User: Which surface of the target does this binder cover? The target is an outer membrane protein beta-barrel domain-containing protein, and the binder is a 94-residue minibinder.

Target: MKKLFTITMALIAFTVSAQNVTFGAKAGLNFASMTGDEADGLDGRTAFHLGVTAEIELSDSFSIQPELLYSGQGFTADNDVTGKVDYINIPVMAKFYVGDGFSLEAGPQIGFLASAKSEAGGESIDIKDALKSTDFALNLGAGYKLDSGLNFGLRYSIGLTDVPDGDSNGFKHSVLQLSVGFNF

Starting binder: SVSEEKLRKIRFLFRILGLASKKEKKPSRASRFYVLLIKRFIKKVKSKEVLRRALKSADEYIDYYEKYGGEEYKFFIRYMKELRRFILEAIKER

Predicted structure:
């Protein structure tokens, strides 16, 4: 298809022009819940994320960083009820370096539902068929990168997609992430 | 079998809804999430027989908790009655 050829050629040309591409890996904690009134809402699920990053330096102070992450999301509720909703996420982050390795970060994210389970009392069932298979989010965050390649991140992911399948409203992902990573 | 697995999931979700709604003083987002989830599974059931068995299970929960559950299950009973009506409509559509 001509569109795929065109996209491929553009990516090759971009790579040649942006000679400072740095690959990395990161992992960290997710404090995940769903959007709603916290006094009446769902409690958080503590989970993790793990993945790889490619930082494309466009200038001394600005980068674009696509990422590929496995992300544990979901919620808990009263009486040991847990919703485990895990995704493969692809964030694309704009990173603005504001001095001494510190960056401010923002970007869109698309996620693909990898696993979904509802658990109570040591038993679980698969609920994947009742959830949307794709998820959209907006990420905001800050990072700190050392000259060695060791880096740290704080990120808040604002889900834009109603998670249950169908005409439901009001159940969107909300995730606070703490990350440690290393650029190669 | 697919039919038995779908019924088992619906029954398990009824139990989770009971746990999530126990001692509620007002409708919660957790309970509403599970009501929506159960409705999605019911919509995907094509068999009238599986839907009738789900209806019977909902009636058993309503009857038991009206007799023995007390005040802490009043919202669970309300949700189960809502789901009962939804199952009846789903049966008519088949």
């Amino acid at each position: 298809m001509k569109k795929l050829f065109t996209i491929t050629m553009a990516l090759i040309a971009f790579t040649v022009s942006a000679q400072n591409v740095t690959f990395g890996a990161k992992a960290g904690l997710n404090f995940a819940s769903m959007t709603g009134d916290e006094a009446d809402g769902l409690d958080g699920r503590t989970a993790f994320h793990l993945g790889v990053t490619a930082e494309i330096e466009l200038s001394d102070s600005f980068s674009i960083q696509p990422e590929l992450l496995y992300s544990g999301q979901g919620f808990t509720a009263d009486n040991d009820v847990t919703g485990k909703v895990d995704y493969i996420n692809i964030p694309v982050m704009a990173k603005f370096y504001v001095g001494d390795g510190f960056s401010l970060e923002a970007g869109p994210q698309i996620g693909f539902l990898a696993s979904a389970k509802s658990e109570a009392g040591g038993e679980s069932i698969d609920i994947k068929d009742a959830l949307k298979s794709t998820d959209f989010a907006l990420n905001l965050g800050a990072g700190y990168k050392l000259d060695s390649g060791l880096n740290f991140g704080l990120r808040y992911s604002i889900g834009l997609t109603d998670v249950p399948d169908g005409d439901s409203n009001g159940f969107k992902h909300s995730v606070l992430q703490l990350s440690v990573g290393f650029n190669f | 079998s697919v039919s038995e697995e779908k019924l088992r999931k619906i029954r398990f979700l009824f139990r989770i809804l009971g746990l999530a709604s126990k001692k509620e003083k007002k409708p919660s987002r957790a309970s509403r999430f599970y009501v929506l989830l159960i409705k999605r599974f019911i919509k995907k059931v094509k068999s009238k027989e599986v839907l009738r068995r789900a209806l019977k299970s909902a009636d058993e929960y309503i009857d038991y908790y009206e007799k023995y559950g007390g005040e802490e299950y009043k919202f669970f009973i309300r949700y189960m009655k809502e789901l009962r009506r939804f199952i009846l409509e789903a049966i008519k559509e088949r």

Reply: It covers several strands and their adjoining loops. Binder helix 1 lies along target Val81 and Glu123 to Asp126, while helix 2 meets a hydrophobic patch including target Met34, Phe75, Pro164 and Phe171. Every structure and outcome here is a computed prediction, not a lab measurement.

User: Tell me whether K9M/F12I/R29H/R40Y leaves binding better or worse than the start.

Reply: Worse, by prediction. Originally, binder Lys9, Arg29 and Arg40 hydrogen-bond to the target backbone at Asp126, Thr35 and Asp165, respectively, and binder Phe12 rests on target Glu123 to Ile125. The mutant cannot be placed reliably, and no single mutation can be blamed.

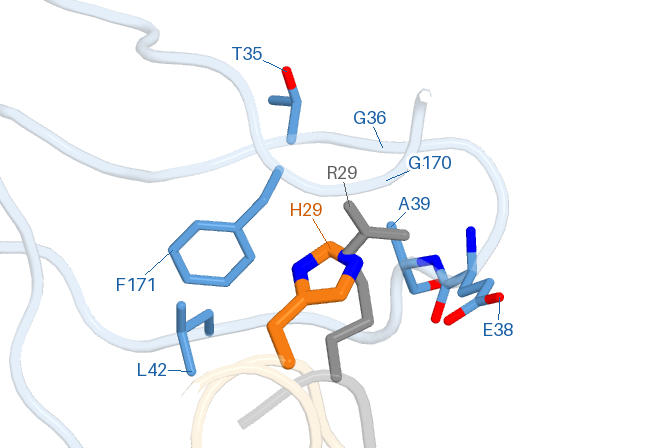
R29H near target Thr35, Gly36 and Phe171, with the old side chain gray, the new one orange and target residues blue. In every panel, a dashed line is a polar contact in that particular model; the discussion ignores those that don't recur across predictions.

User: If we swap in K9M alone, does the binder hold on any differently?

Reply: Yes, its predicted hold is far weaker. Binder Lys9 lies against target Ile125 and hydrogen-bonds to the backbone of target Asp126. Methionine keeps a long chain but lacks the donor group, which may be why no dependable binding position emerges.

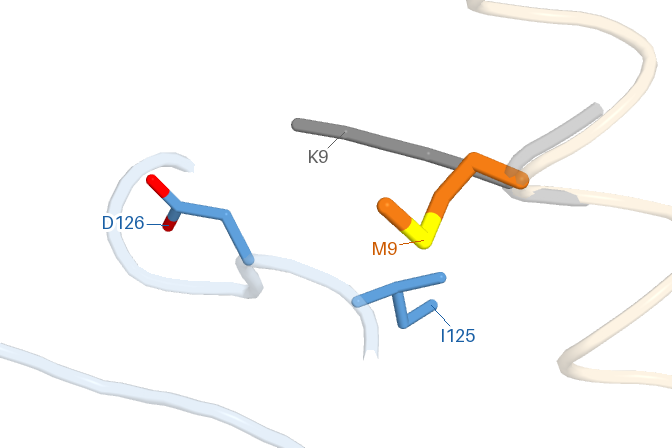
K9M laid onto the earlier design's pose, beside target Ile125 and Asp126.

User: Does R15E undermine what the running best does well?

Reply: No, it is predicted to keep pace. Binder Arg15 forms a salt bridge with target Glu123, whereas glutamate finds no lasting partner. That bridge seems dispensable. The start remains the running best.

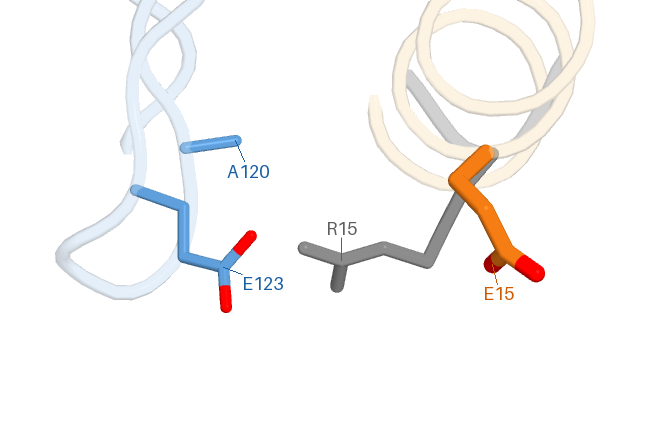
R15E near target Ala120 and Glu123.

User: Is the I16F mutant worth pursuing?

Reply: No, predicted binding is far worse. Binder Ile16 fits against target Val81 and Ser118, and with phenylalanine the binder's placement becomes uncertain. The rigid ring is probably too bulky for that space.

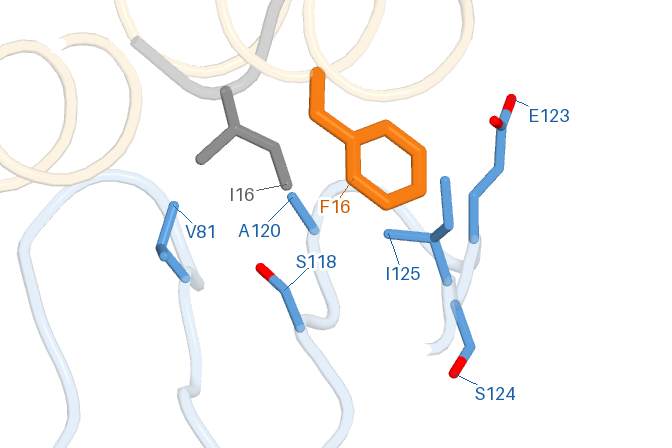
I16F near target Val81, Ser118 and Ala120.

User: Does R40W leave binding better or worse?

Reply: Better, as modelled. Binder Arg40 touches target Asp165 and hydrogen-bonds to its backbone. Tryptophan also bonds to that residue and spreads onto target Asp129 and Ala130. A broad ring with a donor apparently outweighs losing binder Lys44's bond to the target Asp129 backbone. R40W is carried forward.

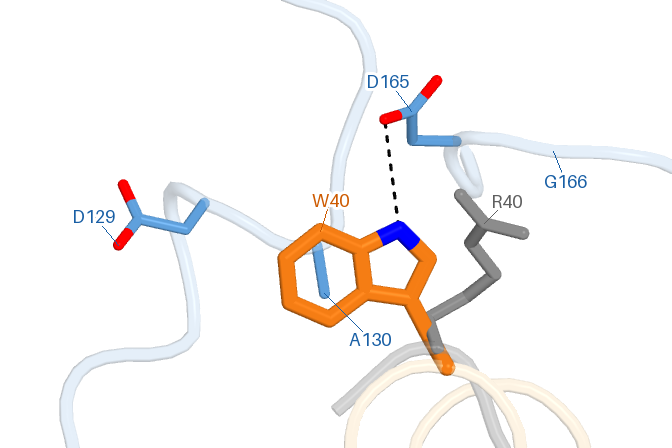
R40W beside target Asp129, Ala130 and Asp165.

User: If we add A20V, does the hold change?

Reply: Yes, it is expected to improve. Binder Ala20 only grazes target Ala77, Asp78 and Val81, while valine settles against Val81, plausibly filling a small gap. Elsewhere, binder Ala30 gains contact with target Leu42, though binder Ile16 leaves target Ser118. A20V joins the running best.

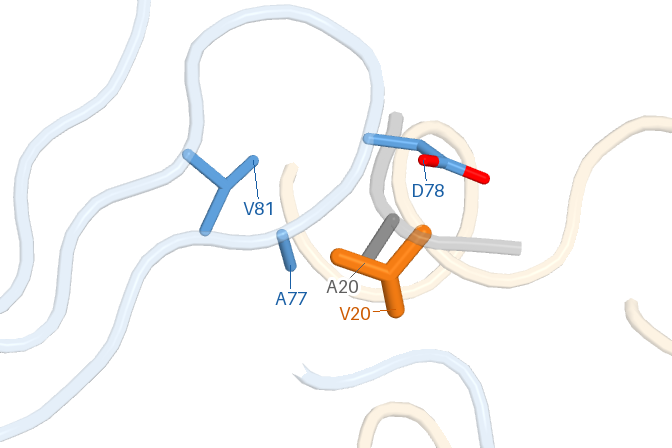
A20V near target Ala77, Asp78 and Val81.

User: Does I16F/S28K/R32L/W40Y undermine the running best?

Reply: Yes, predicted binding falls sharply. Binder Phe16 loses isoleucine's contact with target Val81 and lies along target Ser118 to Ala120. Binder Leu32 gives up arginine's contacts with target Asn169 and Phe171, and binder Tyr40 misses target Asp165. New salt bridges, including binder Lys28 to target Asp78, do not compensate. I16F is a suspect, given its effect alone, but the others may contribute.

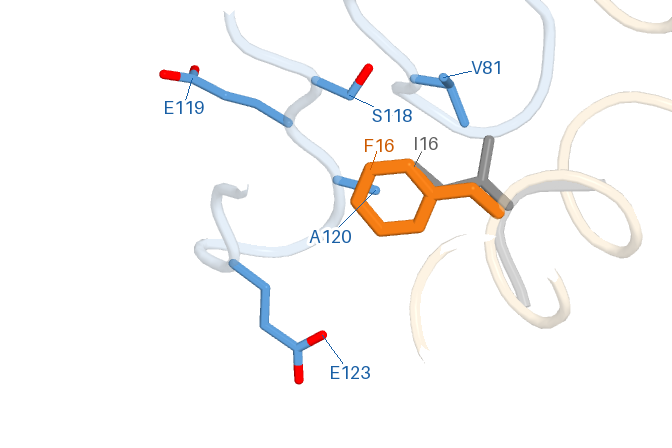
I16F among target Val81, Ser118, Glu119 and Ala120.

User: Is R8L/L19Y/R29H/F33H worth pursuing?

Reply: No, it is computed to bind worse, and the binder shifts position. Binder Phe33 touches target Phe75, Pro164 and Phe171, but histidine keeps only Phe75. Binder His29 loses arginine's bonds to the target backbone, and binder Tyr19 trades target Asn79 and Val81 for Gly121. Binder position 8 has little contact either way. Reduced hydrophobic packing is a plausible cause, though these mutations cannot be separated.

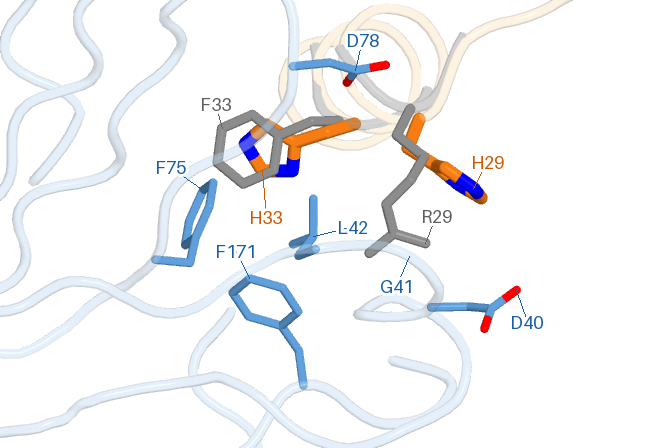
R29H/F33H near target Gly41, Phe75 and Phe171, with the old binder laid onto the new pose.

User: Tell me whether I16A/R32E/W40E/E89K binds better or worse.

Reply: Worse, in the prediction. Binder Ala16 scarcely reaches target Val81 and Ala120, both of which isoleucine touches. Binder Glu32 loses the bond to target Asn169, and binder Glu40 puts negative charge beside target Asp165. Binder position 89 stays off the interface. Lost packing and repulsion could both matter.

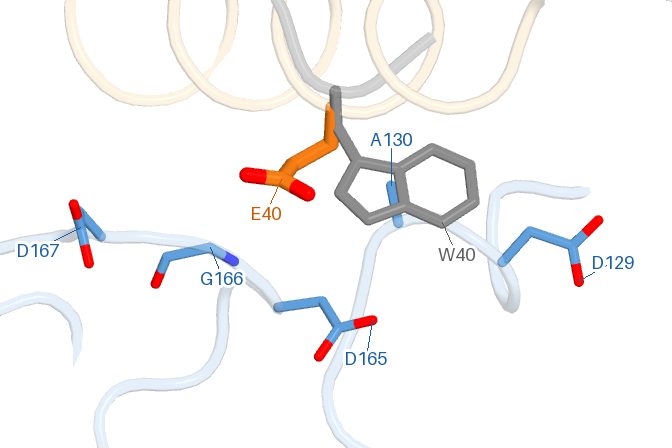
W40E near target Asp129, Ala130 and Asp165.

User: With A30Y swapped in, does the binder hold on differently?

Reply: Yes, it is predicted to lose hold. Binder Ala30 sits against target Leu42. Tyrosine reaches target Met34, Phe75 and Phe171 and hydrogen-bonds to target Asp37, but binder Arg29 and Arg32 lose bonds to target Asp40 and Asn169. The ring seems to gain contacts at its neighbours' expense.

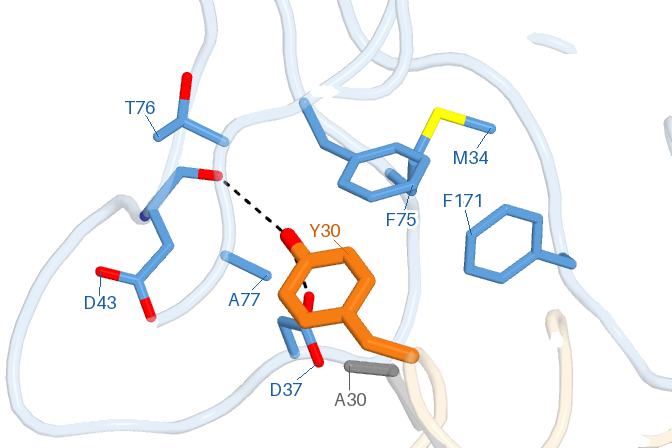
A30Y among target Met34, Asp37, Phe75 and Phe171.

User: Does K6Y undermine what already works?

Reply: No, it builds on it, with better predicted binding. Binder Lys6, on helix 1, has no stable partner, whereas tyrosine hydrogen-bonds to target Asp129. Its stiffer side chain may position a donor more reliably. Binder Ile16 also regains target Ser118, while binder Phe41 leaves target Ile127. K6Y is kept.

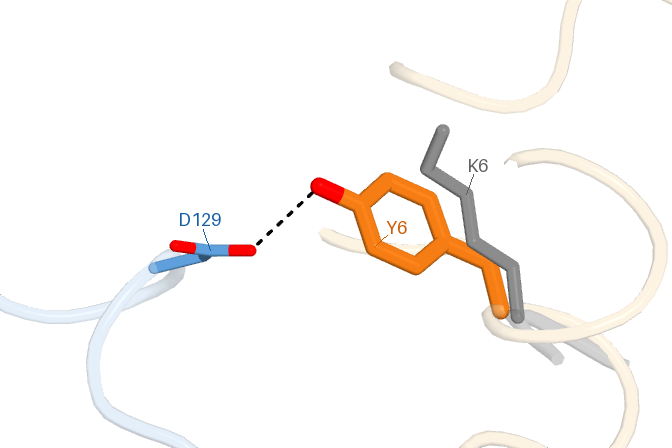
K6Y beside target Asp129.

User: Is K22V/K23G/R29D/R32M worth pursuing?

Reply: Yes, it binds better as modelled. Binder Arg29 bonds to the target backbone at Asp40 and Gly170. Aspartate instead bonds to the backbone at Gly36, Glu38 and Gly41, and touches target Leu42 and Phe171. A carboxylate can accept bonds from backbone NH groups, which may explain its fit in an acidic loop.

Binder Met32 keeps arginine's contact with target Phe171. In the binder's loop, position 22 still only brushes target Asn79, and position 23 has no steady contact. All four are carried forward, with no individual credit from this comparison.

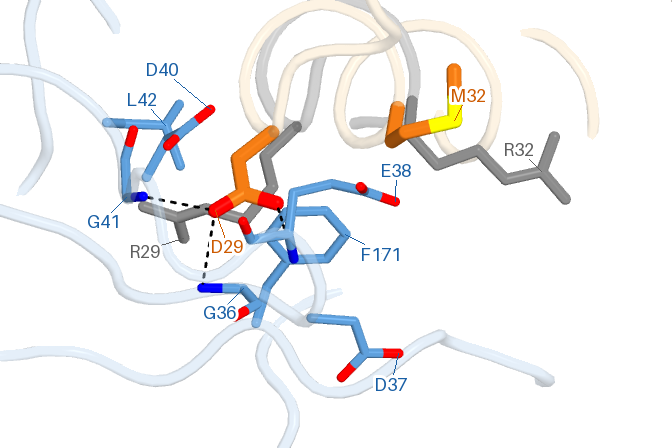
R29D/R32M near target Gly36, Glu38, Gly41 and Phe171.

User: Does A30F leave binding better or worse than the running best?

Reply: Worse, by prediction. Phenylalanine exchanges alanine's contact with target Leu42 for Asp43, Phe75, Ala77 and Phe171, while binder Asp29 loses its bonds to target Glu38 and Gly41. As with tyrosine, bulk here appears to loosen the neighbouring grip on the loop.

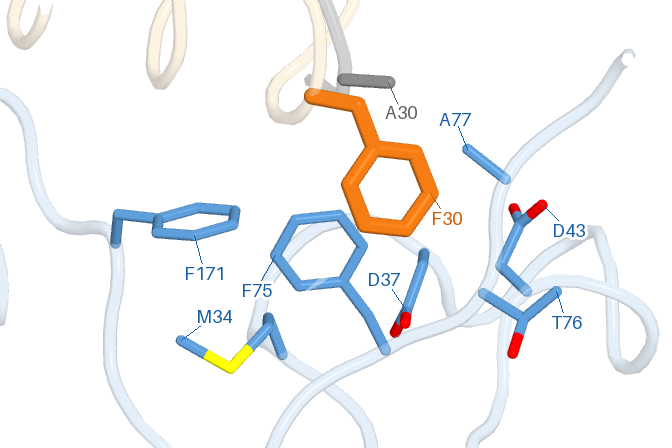
A30F among target Asp43, Phe75, Ala77 and Phe171.

User: If we swap in Y34W, is the hold any different?

Reply: Yes, the computed hold is much weaker. Like binder Tyr34, tryptophan touches target Phe75 and Val81 and hydrogen-bonds to target Ser118. It also reaches target Leu42, but binder Asp29 loses bonds to target Gly36 and Glu38. The larger ring may displace that loop, though the contacts do not fully explain so large a drop.

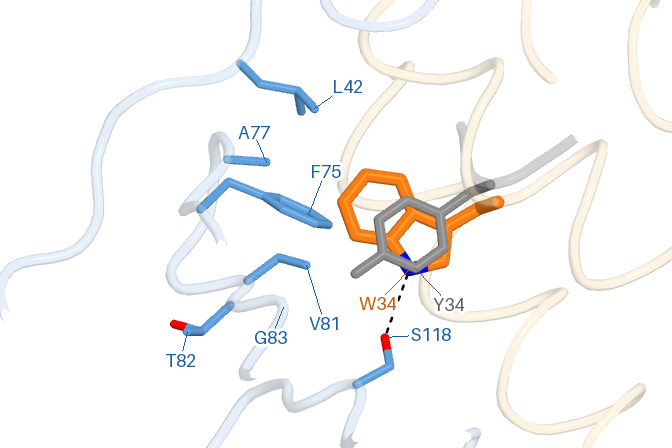
Y34W among target Leu42, Phe75, Val81 and Ser118.

User: Does L19N undermine the running best?

Reply: No, predicted binding stays about level. Asparagine loses leucine's contact with target Val81 but keeps the hydrogen bond to target Asn79. That bond uses the binder's backbone, which may explain the tolerance. Binder Leu19 stays.

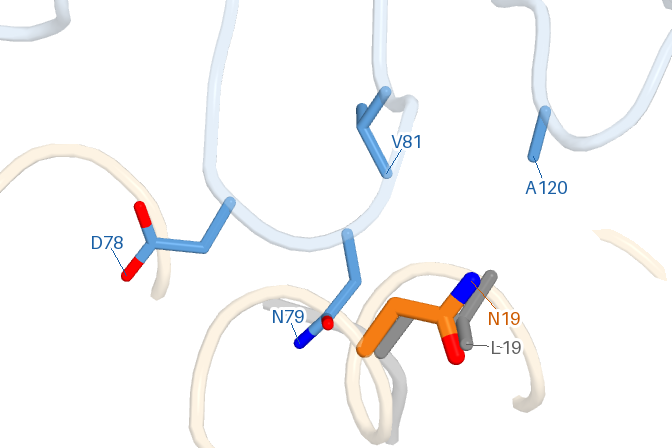
L19N near target Asn79 and Val81.

User: Is the G23K mutant worth pursuing?

Reply: No, it is expected to bind worse. Neither residue makes steady target contact, yet restoring lysine costs binder Asp29 its bonds to target Glu38 and Gly41. Glycine may let the binder's loop bend in a way that positions helix 2, so it stays.

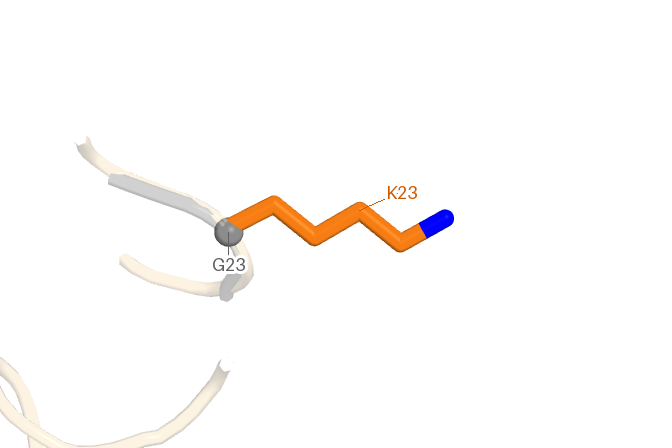
G23K with the old binder laid onto the new pose and no target residue close enough to draw.

User: Which design comes out best overall?

Reply: The one carrying K6Y/A20V/K22V/K23G/R29D/R32M/R40W. Its predicted binding is far better than the start's, and its interface is modelled with confidence.

Final binder: SVSEEYLRKIRFLFRILGLVSVGEKKPSDASMFYVLLIKWFIKKVKSKEVLRRALKSADEYIDYYEKYGGEEYKFFIRYMKELRRFILEAIKER

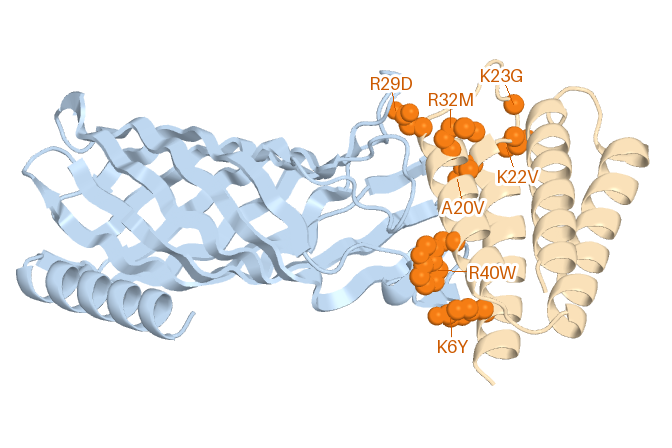
The final complex, with the target pale blue, the binder pale orange and side chains that differ from the start as orange spheres.

User: What does this target want from a binder?

Reply: On binder helix 1, the predictions favor donors at Tyr6 and Lys9, facing target Asp129 and the Asp126 backbone, and medium-sized hydrophobics at Ile16 and Val20, against target Val81. On helix 2, they favor Trp40 spanning target Asp129, Ala130 and Asp165, with binder Phe33 and Tyr34 over target Phe75. The preferred design grips the target's Gly36 to Gly41 loop through binder Asp29, apparently helped by a small Ala30 and a flexible Gly23.

They disfavor methionine at binder position 9, aromatic rings at 16 and 30, tryptophan at 34 and, less certainly, negative charge at 40. Positions 15 and 19 each tolerate a polar substitution. Added bulk seems useful where it fills a gap without disturbing the neighbouring bonds to that target loop.